Q: What is the target?

A: A bacterial SIS domain-containing protein, or possibly one domain of it.

Q: Here is the target sequence: MDYKKDIAKYFERVKATIDKVSIDDLNNLLNLLNQARDNGKFVFICGNGGSASTASHYCCDFNKGISSEQESKFRFVCLSDNMPSMMAYANDFCWEEIFVGPLRNLFNPGDYVIGISGSGNSSNVIKALQYANENGGVSIGITGYDGGMIKQISQHNVHVPVMDMQISEDLHLMLDHCMMSILCKYGEQR

And here is the starting 65-residue minibinder: MDDYSGYSPDLLAMLIRAQLKKLRKAEENGDEEARRKARYFLDSFSRSSPEARRLLEEALREYRQ

In silico complex, binder last:
């Protein structure tokens, strides 16, 4: 089977999508995250499936990758990392509670919540973001497709405008590595 | 277009409050695009759940007061 044309077409779609991501919105996200770090705020982050993996990866990259050689430390907490907690909330309450449930125990006014969702309509992610909105926090959506409800309710958003789940997820991780590359560069001035 | 029938009544009520707040702000600011977006989501909720439609109808009566 010859897949070469299909492979090339996928990469062309990825390149076209990269050009559509707002540099201004990503720059705003970088500055928001620096503010969270400088003010000692927690950054809670969540997502489902591949976006759970991406949320966990952000925590590794910000907490260890950027922060390990710096005086000022990021405080990312991935709500998708505690599988027993998610299972307990899903079993004892409902699927919508798996992120906002533990968030209620940990969140303080001024803290940040990042929700990652390709569709923009993941109910458990929406509930966590809206909790931040209602409790003096900062809500940030990272979305694909048309952005859905998450883009509508988040105070800040970085949007990947593509009607494709895999390409949305690809770029959501690229945003992490882009930000890490930039912040490591400036951190090395120490 | 979007189907929110899988959302719980509590989540739908939460989202209706959020959208009505955005609608009020859009009307105060004269932001026609924000107004249309808020109406789009409220209409989508209304089509997805009888409970959301009832809550929206109640909220809109109060909104106009």
């Amino acid at each position: 089977m010859d897949y070469k044309k299909d492979i090339a077409k996928y990469f062309e779609r990825v390149k076209a999508t990269i050009d559509k991501v707002s540099i201004d919105d990503l720059n705003n996200l970088l500055n928001l995250l620096n503010q969270a770090r400088d003010n000692g705020k927690f950054v809670f982050i969540c997502g489902n499936g591949g976006s759970a993996s991406t949320a966990s990866h952000y925590c590794c990259d910000f907490n260890k990758g950027i922060s390990s050689e710096q005086e000022s430390k990021f405080r990312f907490v991935c709500l998708s990392d505690n599988m027993p907690s998610m299972m307990a909330y899903a079993n004892d309450f409902c699927w919508e509670e798996i992120f906002v449930g533990p968030l209620r125990n940990l969140f303080n006014p001024g803290d940040y919540v990042i929700g990652i969702s390709g569709s923009g309509n993941s109910s458990n992610v929406i509930k966590a973001l809206q909790y931040a909105n209602e409790n003096g926090g900062v809500s940030i959506g990272i979305t694909g497709y048309d952005g859905g409800m998450i883009k509508q309710i988040s105070q800040h958003n970085v949007h990947v405008p593509v009607m494709d789940m895999q390409i949305s997820e690809d770029l959501h991780l690229m945003l992490d590595h882009c930000m890490m590359s930039i912040l490591c560069k400036y951190g090395e001035q120490r | 277009m979007d189907d929110y029938s899988g959302y719980s009544p509590d989540l739908l009520a939460m989202l209706i409050r959020a959208q009505l707040k955005k609608l009020r702000k859009a009307e105060e600011n004269g932001d026609e695009e924000a107004r249309r977006k808020a109406r789009y989501f409220l209409d989508s909720f209304s089509r997805s759940s009888p409970e959301a439609r009832r809550l929206l109808e109640e909220a809109l009566r109060e909104y106009r007061q």

Where is the site?

A: It spans target helix residues E96, S123, I126, K127, Q130, E134, M149, K151, Q152 and I153, and loop residues N121, D146 and G148. Every structure and binding effect described here is computed, not measured.

Q: The first design changes Y to F at position 7, D to E at 10 and K to A at 22. Binder loop residue Y7 hydrogen-bonds to the target's N121 backbone and packs against S123 and I126. In helix 1, D10 has no steady contact, while K22 rests on target Q152 and hydrogen-bonds to its backbone. How would this fare?

A: Likely far better than the start, so it becomes the parent sequence. F7 keeps the packing without the hydrogen bond, and E10 and A22 make no steady contact. Binder Y4 gains packing on target N121, and binder Q19 on M149. The lost hydrogen bonds seem dispensable, but no single change can be credited.

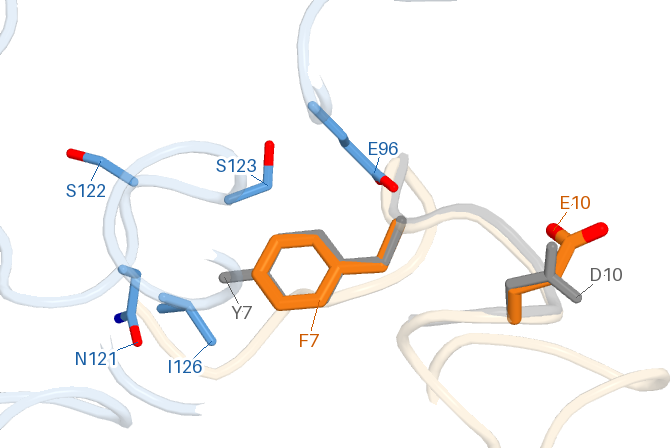
Y to F at position 7 and D to E at 10 near target N121, S123 and I126, with old side chains gray, new ones orange and target residues blue. The close-ups each come from a single predicted structure, whose polar contacts are dashed; the description keeps to bonds found in a majority of the models.

Q: Take F to T at position 7, A to H at 18 and F to Q at 41. F7 lies against target S123 and I126, A18 in helix 1 grazes Q130, and F41 in helix 2 covers G148, M149 and Q152. Does this enhance binding?

A: No, predicted binding falls sharply, and the parent stays. No reliable pose emerges. Trading aromatic rings for polar groups may cost nonpolar packing, though the histidine could also contribute.

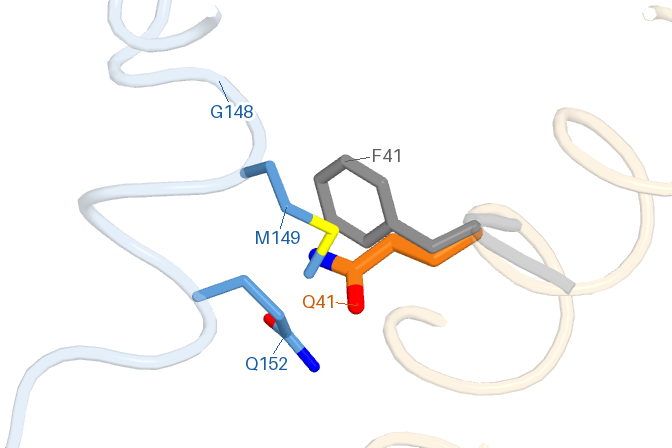
F to Q at position 41, laid onto the earlier pose, near target G148, M149 and Q152.

Q: Binder K37, in helix 2, sits near the like-charged target K151. Where does K to H at position 37 land?

A: Below the parent, by prediction, so lysine stays. H37 only brushes target Q152. Easing charge repulsion might be expected to help, and the contacts don't explain the decline.

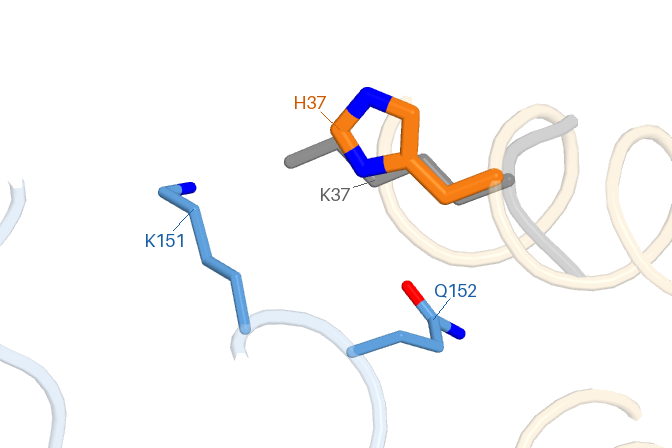
K to H at position 37, near target K151 and Q152.

Q: Binder L15, in helix 1, packs against target I126 and M149. What happens with L to A at position 15?

A: Binding probably deteriorates greatly, and the change is dropped. The binder has no dependable placement. Alanine is presumably too short to bridge these hydrophobic side chains.

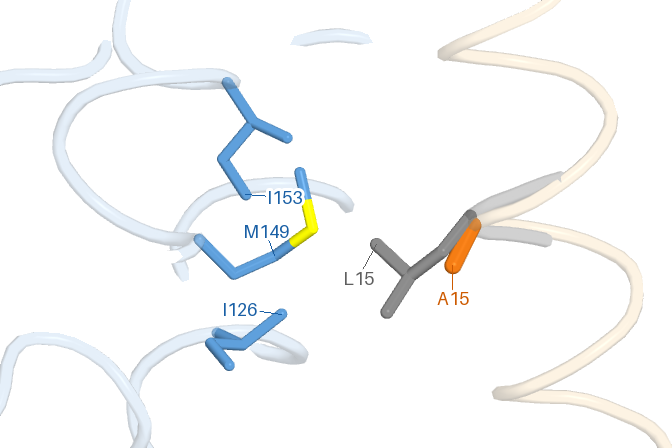
L to A at position 15, laid onto the earlier pose, near target I126, M149 and I153.

Q: Consider F to V at position 41 and F to L at 45. Both helix 2 rings touch target M149, and F41 also meets G148 and Q152. Does binding go down?

A: Yes, it is predicted to, so neither is kept. Both replacements still touch M149, but V41 misses G148. Binder F7 shifts from S123 toward N121 and M149, and A18 settles on Q130, while Y4 loses a hydrogen bond to N121 and S8 its backbone bond to E96. Smaller side chains may let the binder reseat less favorably.

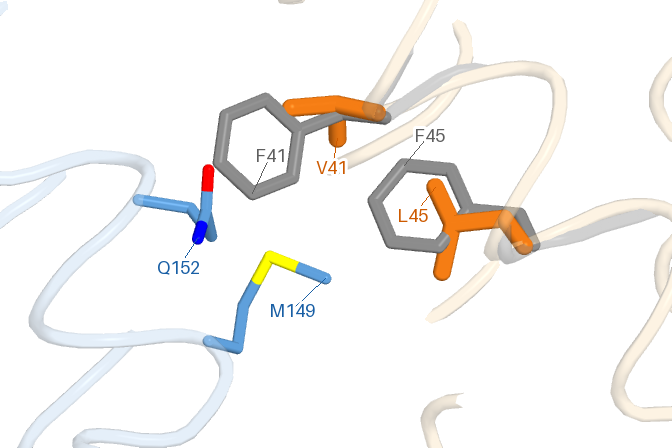
F to V at position 41 and F to L at 45, with the old binder laid onto the new pose, near target M149 and Q152.

Q: Suppose the change is F to N at position 7, where the ring meets target S123 and I126. What happens to binding?

A: Predicted binding decreases steeply, and F7 stays. The pose becomes uncertain. A small polar amide probably cannot replace the ring's broad contact with I126.

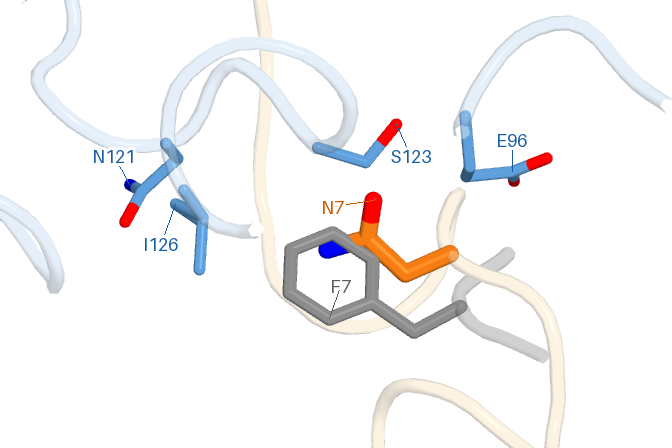
F to N at position 7, near target E96, N121, S123 and I126.

Q: Binder M14, in helix 1, lies along target K127 and Q130, and K37 is near K151. How would M to L at position 14 with K to H at 37 fare?

A: Likely far worse than the parent, which stands. L14 keeps Q130 but loses K127, and H37 skims Q152. The histidine alone costs less, suggesting that branched leucine fits less well than flexible methionine.

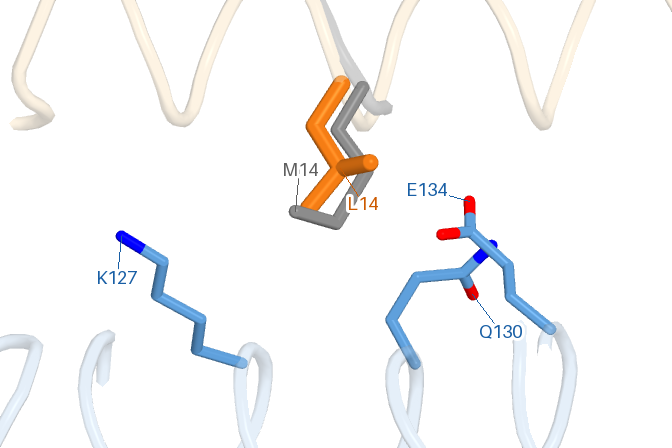
M to L at position 14, near target K127, Q130 and E134.

Q: Now take F to I at position 7, M to K at 14 and A to Y at 18. F7 contacts target S123 and I126, M14 contacts K127 and Q130, and A18 grazes Q130. Does this enhance binding?

A: No, computed binding is greatly reduced, and none is kept. There is no trustworthy pose. Ring loss, a positive charge near K127 and crowding at 18 are all possible causes.

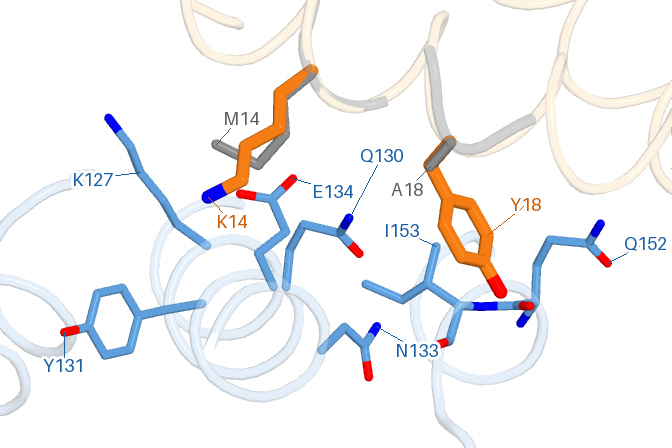
A to Y at position 18 and M to K at 14, laid onto the earlier pose, near target K127, Q130, E134 and I153.

Q: Binder loop residue G6 just reaches target E96, while Q19 in helix 1 packs on M149 and Q152 and hydrogen-bonds to the latter. Where does G to A at position 6 with Q to T at 19 land?

A: Far below the parent in the predictions, so both are dropped. Neither new residue holds a steady contact. Threonine may be too short to reach Q152, or alanine may restrict the loop.

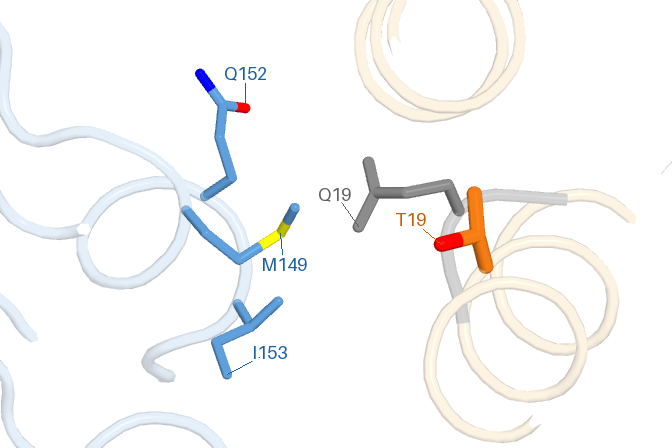
Q to T at position 19, near target M149, Q152 and I153.

Q: Binder A18 lightly touches target Q130. What happens with A to V at position 18?

A: Binding probably improves, and this becomes the parent sequence. V18 still only grazes Q130. It may fill a little spare room, but the contacts don't show a clear cause.

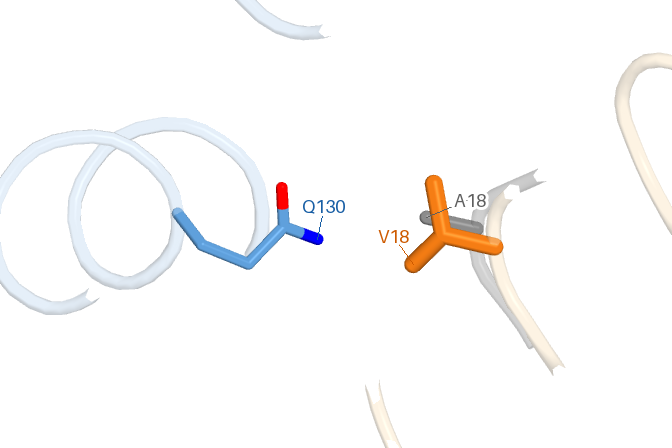
A to V at position 18, near target Q130.

Q: In this parent, binder M14 rests on target Q130 and F45 on M149. With M to Y at position 14 and F to L at 45, does binding go down?

A: Yes, a decline is expected, and the parent stays. Y14 keeps Q130 and adds I153, and L45 retains M149. Binder V18 now packs on I153 and Y4 on M149, but L15 leaves I126 and Q19 loses Q152. The new contacts apparently don't repay those losses, and either change could be responsible.

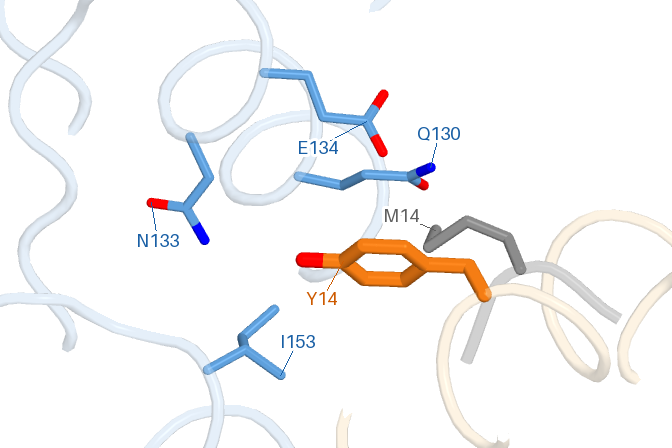
M to Y at position 14, near target Q130, E134 and I153.

Q: Suppose the change is F to A at position 45, whose ring sits against target M149. What happens to binding?

A: Predicted binding decreases greatly, so F45 stays. A45 has no steady contact, binder Y4 loses N121, and Q19 stops packing on Q152. The ring probably both covers M149 and supports the wider interface.

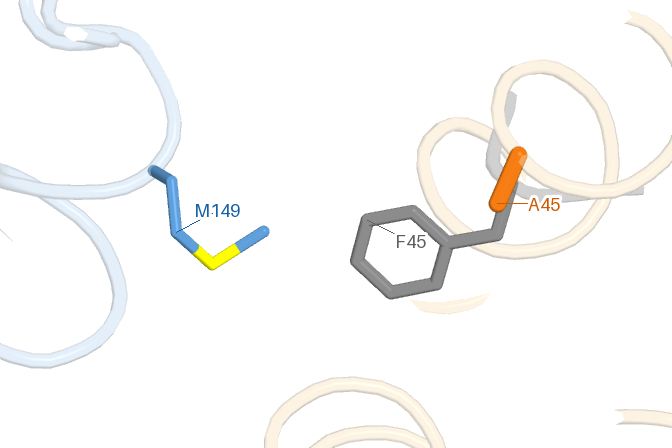
F to A at position 45, near target M149.

Q: How would F to G at position 7, which packs against target S123 and I126, fare?

A: Likely far worse than the parent, so it is dropped. No convincing pose forms. Glycine offers no side chain for packing and may loosen the loop.

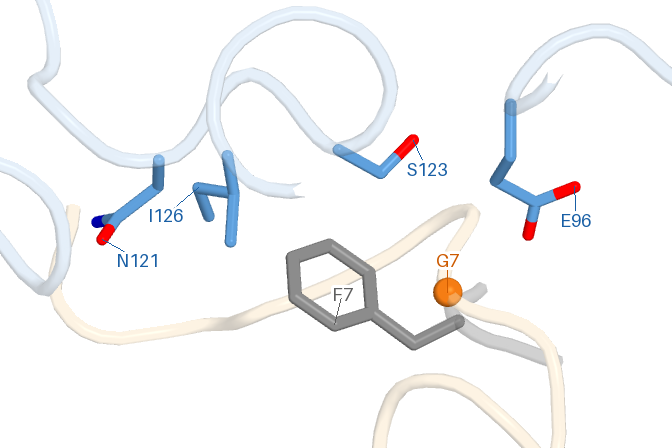
F to G at position 7, near target E96, N121, S123 and I126.

Q: Binder D2, in the opening loop, and S44, in helix 2, have no steady target contact. Does D to P at position 2 with S to A at 44 enhance binding?

A: Yes, predicted binding improves, giving a new parent sequence. P2 brushes target N121, A44 makes no steady contact, and binder Q19 stops packing on M149. Contacts explain little here. Proline may stiffen the loop and alanine may stabilize the helix, but their effects aren't separated.

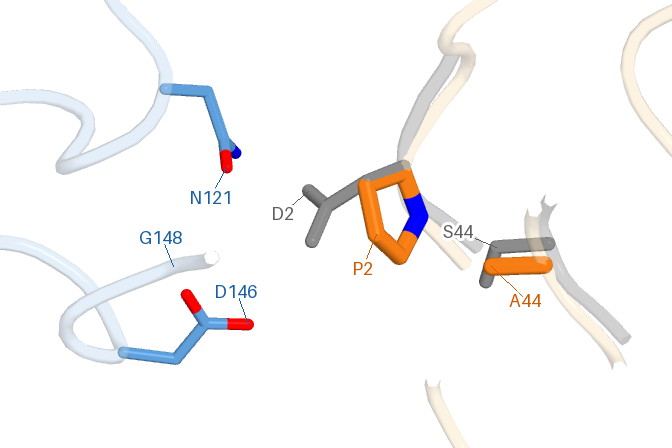
D to P at position 2 and S to A at 44, near target N121, D146 and G148.

Q: Binder F7 packs on target S123 and I126, S8 hydrogen-bonds to E96 through backbone and side chain, and V18 skims Q130 and I153. Where does F to Y at position 7, with S to P at 8 and V to Y at 18, land?

A: Far below the parent, as modelled, with no reliable pose, so none is kept. Proline lacks serine's hydroxyl and backbone NH, and tyrosine may crowd position 18. Y7 is compatible with the starting pose, so it seems unlikely to be the sole cause.

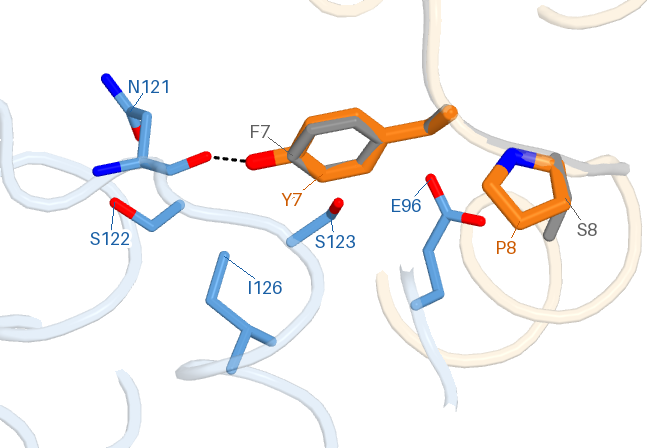
F to Y at position 7 and S to P at 8, near target E96, N121, S123 and I126.

Q: Which design is best overall?

A: The one carrying P2, F7, E10, V18, A22 and A44, predicted to bind far better than the start, with a confidently modelled interface.

Its sequence is: MPDYSGFSPELLAMLIRVQLKALRKAEENGDEEARRKARYFLDAFSRSSPEARRLLEEALREYRQ

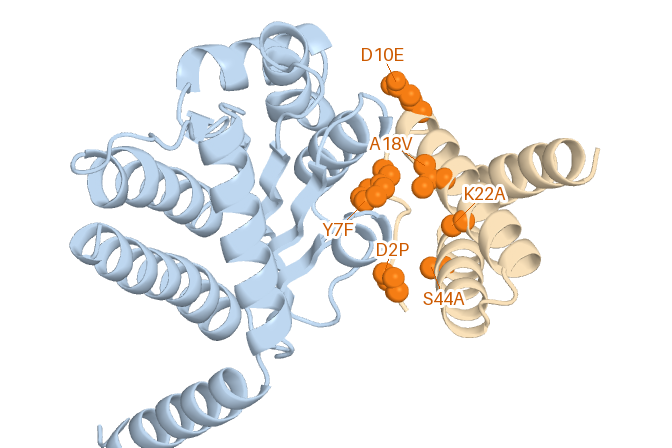
The whole final complex, with the target pale blue, the binder pale orange and side chains that differ from the start as orange spheres.

Q: What does this target want from a binder?

A: The predictions favor large hydrophobic side chains over target I126 and M149: an aromatic ring at binder position 7, leucine at 15, and phenylalanines at 41 and 45. Polar contacts surround them in the best model, with binder Y4 hydrogen-bonding to target N121, S8 to E96 and Q19 to Q152, and E10 forming a salt bridge with K127. Binder L11 packs against E96, S123 and K127, and flexible M14 against Q130. Modestly sized valine suits position 18, and lysine is preferred to histidine at 37 despite the nearby charge.

The predictions argue against small or polar residues at 7 and alanine at 15 or 45. Bulky rings at 18, proline at 8, threonine at 19 and replacements at 14 or 41 also look unfavorable, though these appear only alongside other changes.